# Designing a minibinder for a LeuA allosteric domain

How can a small protein satisfy an exposed strand edge, greasy side chains and charged groups all at once? That is the problem posed by the target, the allosteric (dimerisation) domain of a LeuA-type 2-isopropylmalate synthase from Actinomycetota. All structures and binding outcomes here are computed predictions, not measurements.

Target sequence: MRSDSKGSTTISAQMLVGGKPRTLTGVGNGPIDAFVHALRNEFKVVFDVKDYVEHALSQGSEAMAVAYIEGADAEGNVRWGVGTDPSTITASLRAVLCAFERQGVAG

Starting binder, 75 residues: EKVDFENTYVRISWKDKDGEEHNIGLRSTLLEKTDDYYLYRNETYDLRPDGTIIREKHSQYLKIDVDKPLSFYIV

Modelled complex:
């Protein structure tokens, strides 16, 4: 892959967490990367994506993707997230959210 | 100030490379947390651009083992 400019992805999100609304915006190479940046930007935390894997969950008439995200905090503590959805992008976004939620936010 | 992630809902919008707008809703509800696992109920929605729900695409139960290989199942 050459480093020439490609279209970047901007994600816009509205999140309700702990009864509090938050507005998230992030930019990245694609929607997953953009969402990771959006979470970091809003919550001001280290959320280091160490690994990202996705594959088909099962064969047959019900096609589902599963995605796994390995996220690490500032201290290197690892929390895996997992997401499933017929869309690989949606599965991945859910995996990011899962890893982030399990990591938590220190205040 | 600790942020509570026991019940979260996020609406996400982006444009793909073809210029098509995508709008989805992701809800996560932590039903059970033990020393051995987290159990979530997850719901996924397709949304209109204004954020209203077109449909609930699916829901599932997700169990994640703490510090072990992941395991999960779908309802």
């Amino acid at each position: 892959m050459r480093s020439d400019s490609k279209g970047s992805t901007t994600i816009s999100a509205q999140m309700l967490v702990g009864g509090k609304p938050r507005t998230l915006t992030g930019v990245g190479n694609g929607p997953i990367d953009a969402f990771v940046h959006a979470l970091r930007n809003e919550f001001k935390v280290v959320f280091d994506v160490k690994d990202y894997v996705e594959h088909a969950l099962s064969q047959g008439s019900e096609a589902m993707a599963v995605a796994y995200i390995e996220g690490a905090d500032a201290e290197g503590n690892v929390r895996w997230g997992v997401g499933t959805d017929p869309s690989t992008i949606t599965a991945s976004l859910r995996a990011v959210l899962c890893a982030f939620e399990r990591q938590g936010v220190a205040g | 100030e600790k942020v509570d992630f026991e019940n979260t809902y996020v609406r996400i919008s982006w444009k793909d490379k073809d210029g098509e707008e995508h709008n989805i809703g992701l809800r996560s509800t932590l039903l059970e947390k033990t020393d051995d696992y987290y159990l979530y109920r997850n719901e996924t929605y397709d949304l209109r651009p204004d954020g209203t729900i077109i449909r609930e695409k699916h829901s599932q139960y997700l169990k994640i083992d703490v510090d072990k290989p992941l395991s999960f199942y779908i309802v």

The binder's first strand pairs with the target's strand from Ser12 to Leu16, while later strands meet the helix carrying target Arg94. Each step makes substitutions in the binder and compares them with the reference, the best design so far.

## Step 1: Leu70Gly

Is there any binding penalty from Leu70Gly?

Result: None; the prediction is a bonus, and this design becomes the reference. The loop leucine rests against target Tyr68, Trp80 and Val82, whereas glycine only grazes the aromatic pair. Elsewhere, binder Leu26 reaches target Leu97 and binder Ser28 hydrogen-bonds to target Glu101. A smaller, more flexible loop residue may let the sheet settle better.

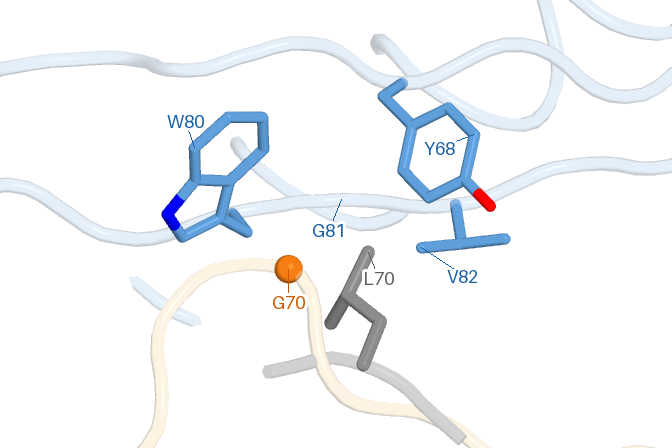
Leu70Gly near target Tyr68, Trp80 and Val82, with the old side chain gray, the new one orange and target residues blue. These views use one predicted model apiece and draw its polar contacts as dashes; the text follows the consensus of the predictions, so the two can differ.

## Step 2: Ser13Thr + Leu47Tyr

Would dropping Ser13Thr + Leu47Tyr from the panel mean missing a better binder?

Result: No; predicted binding declines. Threonine keeps the backbone hydrogen bond to target Ser12, and position 47 makes no lasting contact either way. Binder Ser28 loses its bond to target Arg94, and binder Lys57 its salt bridge to target Asp85, so the harm may be indirect.

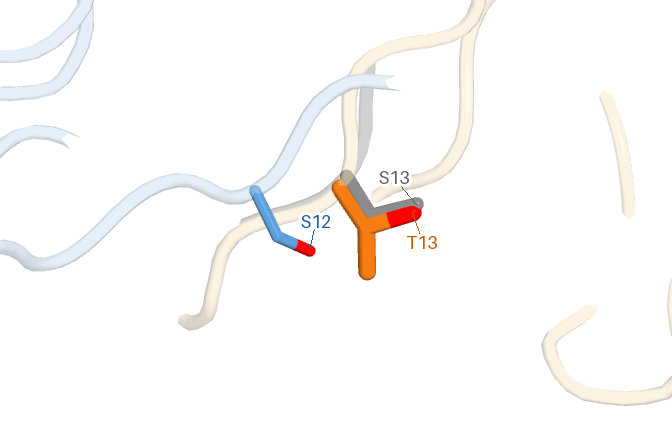
Ser13Thr beside target Ser12.

## Step 3: Ser13Thr + Asp35Lys

Can we order Ser13Thr + Asp35Lys without losing binding?

Result: Yes, predicted binding holds steady, and the reference stays. The bond to target Ser12 persists, and the charge reversal sits in a loop off the interface. Threonine thus seems tolerated, casting suspicion on Leu47Tyr in the previous step.

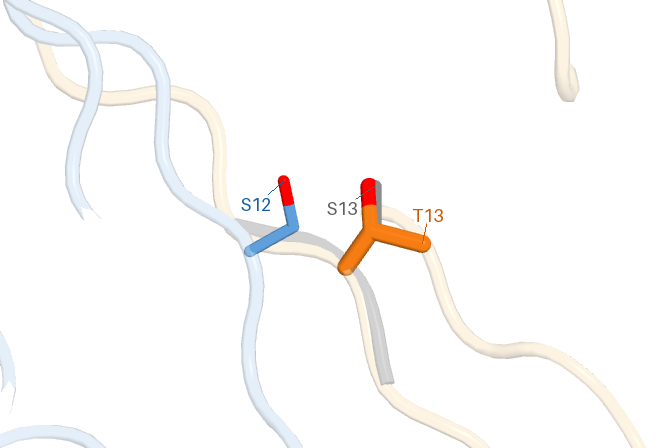
Ser13Thr next to target Ser12.

## Step 4: Leu26Val + Asn42Gln

How does Leu26Val + Asn42Gln affect complex formation?

Result: Complex formation is predicted to be disfavoured. Leucine spans target Leu93, Arg94 and Leu97, but the shorter valine reaches only Arg94. Glutamine still touches Arg94 yet lacks asparagine's hydrogen bond to it. Either loss could be responsible.

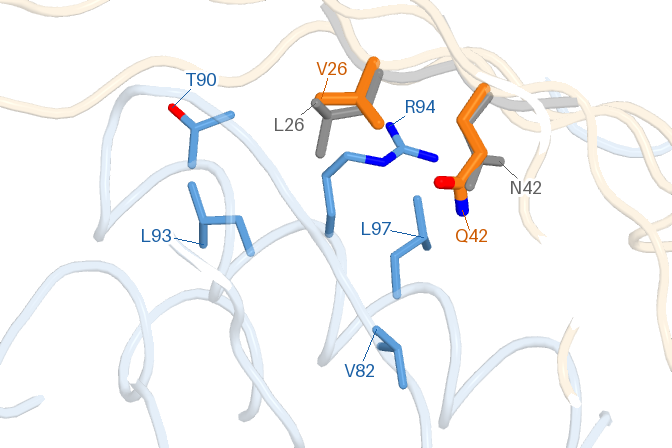
Leu26Val + Asn42Gln near target Leu93, Arg94 and Leu97.

## Step 5: Arg11Leu

Does Arg11Leu carry a binding penalty?

Result: Yes, a penalty is predicted. Leucine preserves the backbone pairing with target Gln14 but cannot make arginine's additional hydrogen bond to it. More broadly, a long polar side chain may suit this strand position better than a hydrocarbon.

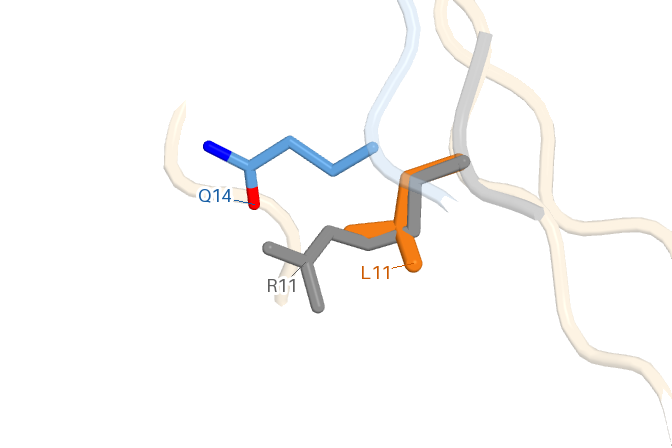
Arg11Leu beside target Gln14.

## Step 6: Lys63Phe

Would we miss a better binder by skipping Lys63Phe?

Result: No, it is predicted to bind about the same. Neither side chain engages the target from this fourth-strand position, so the ring presumably has nothing to bury against.

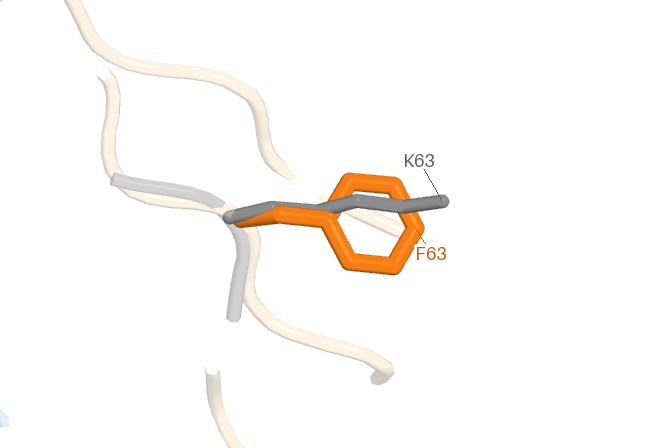
Lys63Phe, with no target residue close enough to draw.

## Step 7: Glu1Trp

Can we order Glu1Trp and expect to keep binding?

Result: No, predicted binding drops. Glutamate forms a salt bridge with target Lys20 and a backbone bond with target Gly107. Tryptophan makes neither, and its bulky ring seems to offer nothing in exchange.

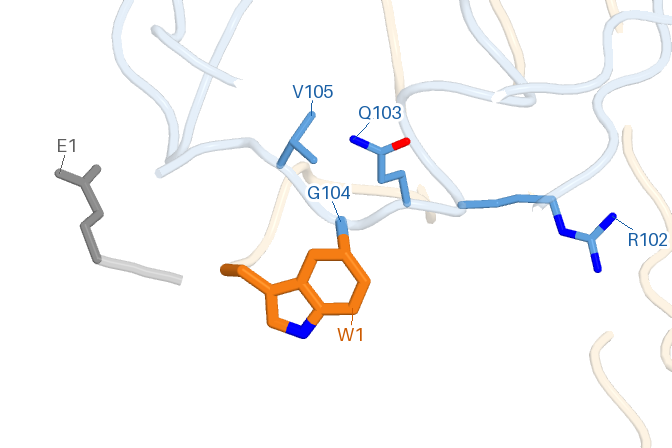
Glu1Trp near target Arg102 to Val105, with the old binder laid onto the new pose.

## Step 8: Ile64Phe

What does Ile64Phe do to complex formation?

Result: It is predicted to leave complex formation unaffected. The ring keeps isoleucine's contact with target Arg102 and adds target Cys98. However, binder Val3 and Phe5 slip off target Val105, so gains and losses may cancel.

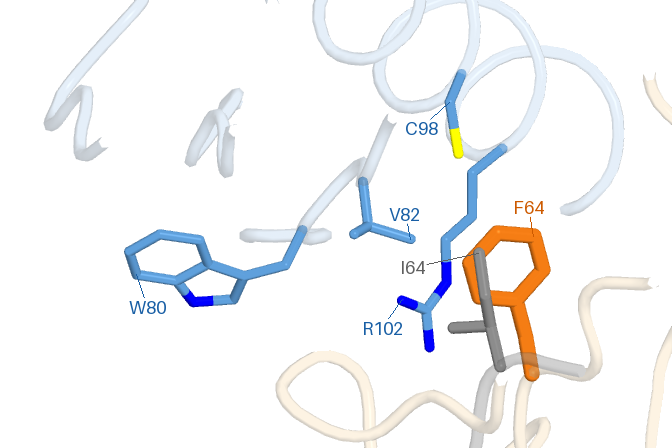
Ile64Phe among target Trp80, Val82, Cys98 and Arg102.

## Step 9: Phe72Val

Is there a binding cost to Phe72Val?

Result: Yes, the prediction shows a cost. In the last strand, phenylalanine covers target Val66, Tyr68 and Val82. Valine no longer reaches Val66, suggesting that this hydrophobic patch needs a larger side chain.

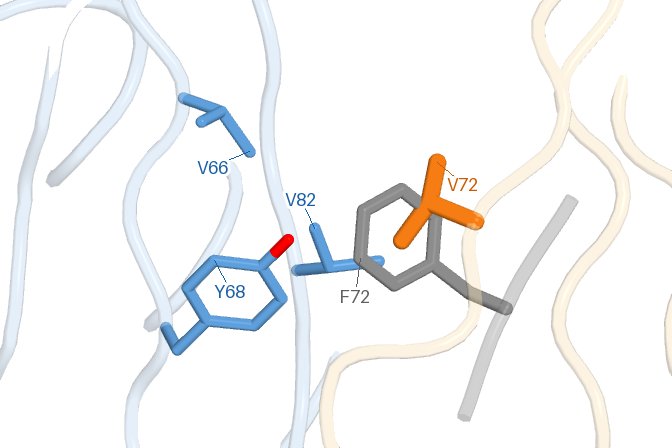
Phe72Val against target Val66, Tyr68 and Val82.

## Step 10: Asp4Glu + Val10Asp

Would leaving out Asp4Glu + Val10Asp forfeit a better binder?

Result: No; binding is predicted to weaken. Position 4 loses its backbone bond to target Gly18. Aspartate 10 touches target Met15 as valine does, but a charge in these greasy surroundings is probably costly. The two effects cannot be separated here.

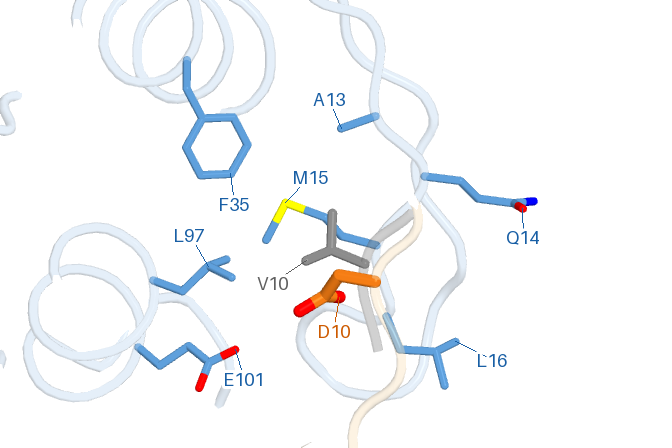
Val10Asp near target Met15, Phe35, Leu97 and Glu101.

## Step 11: Val10Ile

Is Val10Ile safe to order as far as binding goes?

Result: No, binding is expected to drop. Isoleucine adds target Ala13 and Phe35 to the Met15 contact, yet binder Asp4 loses target Gly18 and binder Phe5 loses target Phe43 and Gly104. The extra methyl group may nudge the neighbouring loop out of place.

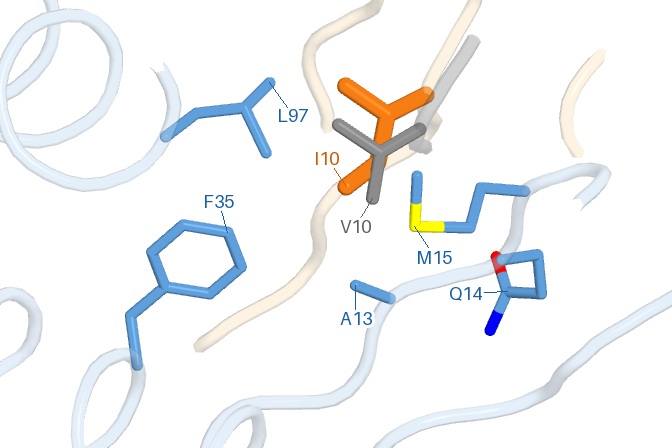
Val10Ile among target Ala13, Met15 and Phe35.

## Step 12: Glu43Val

How does complex formation respond to Glu43Val?

Result: The prediction is essentially unchanged. This third-strand residue hydrogen-bonds to target Arg94 through its backbone, which valine does equally well. The negative charge appears dispensable.

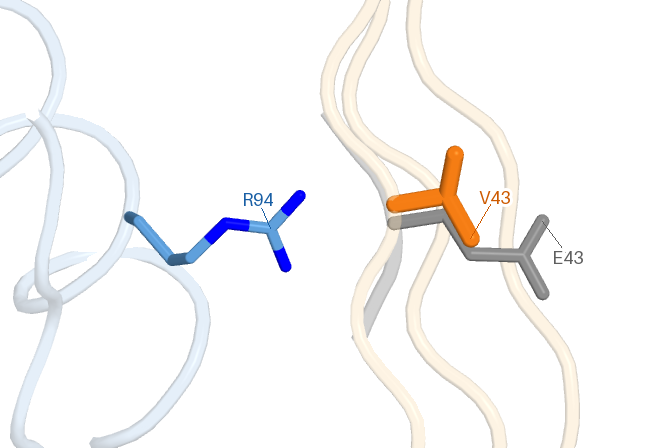
Glu43Val beside target Arg94.

## Step 13: Glu1Val + Ile12Leu

Does binding pay a price for Glu1Val + Ile12Leu?

Result: Yes, according to the prediction. Valine keeps the backbone bond to target Gly107 but loses the Lys20 salt bridge. Leucine adds target Ala13 and Leu93 to isoleucine's partners, Ile11 and Phe35, while binder Leu26 loses target Leu97. Neither substitution can be blamed alone.

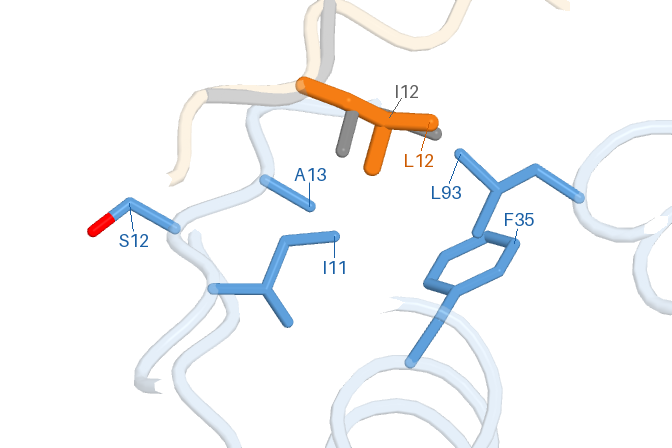
Ile12Leu among target Ile11, Ala13, Phe35 and Leu93.

## Step 14: Glu1Ser + Trp14Phe

Would dropping Glu1Ser + Trp14Phe mean missing a better binder?

Result: Yes; it is predicted to bind better and becomes the reference, with Gly70 retained. Serine gives up target Lys20 and Gly107. Phenylalanine keeps tryptophan's contacts with target Thr9, Ile11, Pro31 and Ile89, but not Leu93. Binder Leu30 and Lys33 now reach target Val105, while binder Arg11 keeps only its backbone bond to target Gln14. The smaller ring may seat more comfortably, though neither substitution is tested alone.

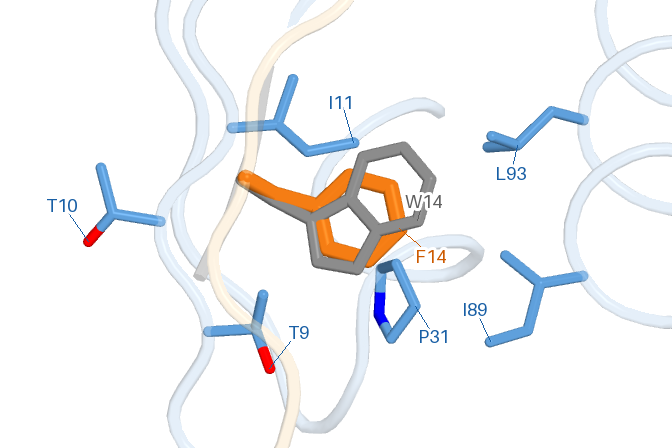
Trp14Phe among target Thr9, Ile11, Pro31, Ile89 and Leu93.

## Step 15: Val3Glu

Can we order Val3Glu without sacrificing binding?

Result: Yes, predicted binding holds, and the reference stays. Valine touches target Val17 and Phe43, whereas glutamate disengages. The loop seems to compensate, with binder Lys2 meeting target Val105 and binder Asp4 meeting target Val17.

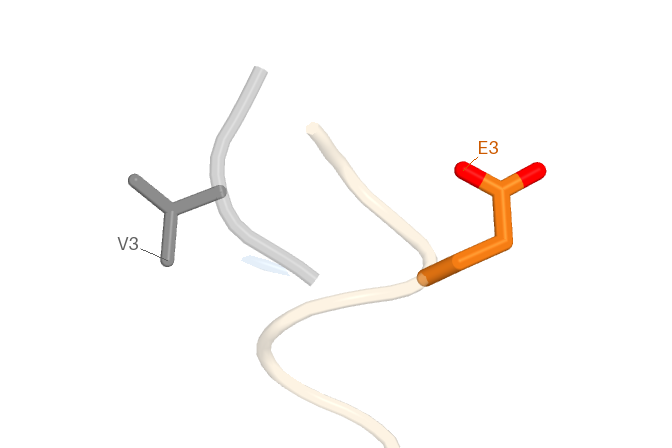
Val3Glu, with the old binder laid onto the new pose and no target residue close enough to draw.

## Step 16: Lys15Leu

What effect does Lys15Leu have on complex formation?

Result: No real effect is predicted. Both residues merely brush target Thr9 from the end of the first strand, probably too lightly for their chemistry to matter.

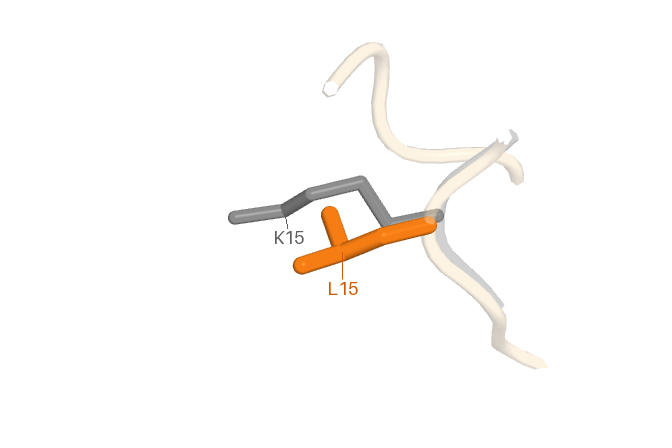
Lys15Leu, with no target residue near enough to show.

## Step 17: Arg11Leu + Glu56Pro

Is there any binding penalty from Arg11Leu + Glu56Pro?

Result: Yes, predicted binding suffers. Backbone pairing with target Gln14 survives, and position 56 stays off the interface, so the local contacts do not explain this. Arg11Leu is already unfavourable alone in step 5, and proline, lacking a backbone NH, may also disturb the binder's fourth strand.

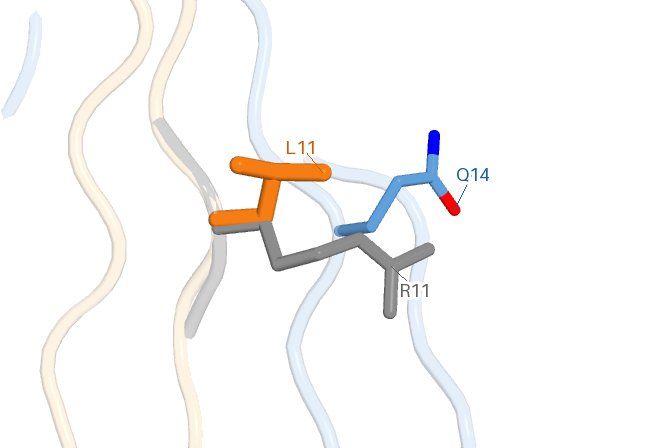
Arg11Leu next to target Gln14.

## What this target wants

The best design comes from step 14 and carries Glu1Ser + Trp14Phe + Leu70Gly. It is predicted to bind better than the start, with a confidently modelled interface.

Final binder: SKVDFENTYVRISFKDKDGEEHNIGLRSTLLEKTDDYYLYRNETYDLRPDGTIIREKHSQYLKIDVDKPGSFYIV

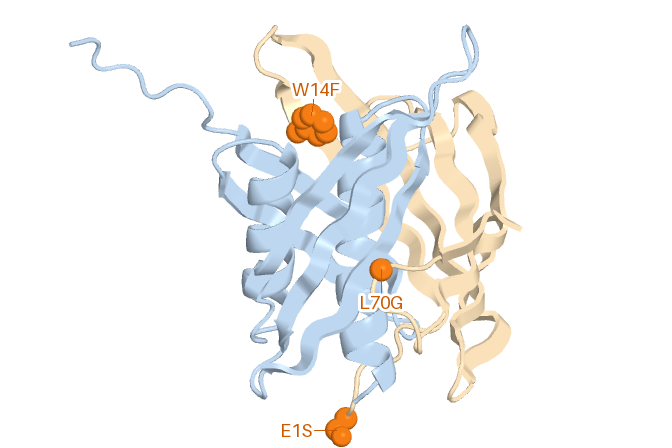
The final complex, target pale blue and binder pale orange, with side chains that differ from the start as orange spheres.

The predictions favour backbone pairing from binder positions 9, 11 and 13 to target Leu16, Gln14 and Ser12, with arginine over leucine at 11. Between them, well-sized hydrophobic residues fit best: Val10 against target Met15 and Ile12 against target Phe35, followed by an aromatic ring at 14 near target Pro31 and Ile89. Binder Phe5 covers target Phe43 and Phe100, Leu26 spans target Leu93 and Leu97, and Phe72 covers target Val66 and Val82. Short polar side chains at binder positions 28, 42 and 44 hydrogen-bond to target Arg94, and glycine is preferred to leucine at 70.

The predictions argue against tryptophan at 1, isoleucine at 10 and valine at 72. Paired substitutions also counsel caution with a charge at 10, shortening Leu26, lengthening Asn42, or changing the fold's strands away from the interface with Leu47Tyr or Glu56Pro. Positions 3, 15, 43, 63 and 64 tolerate the changes tried, with no predicted gain.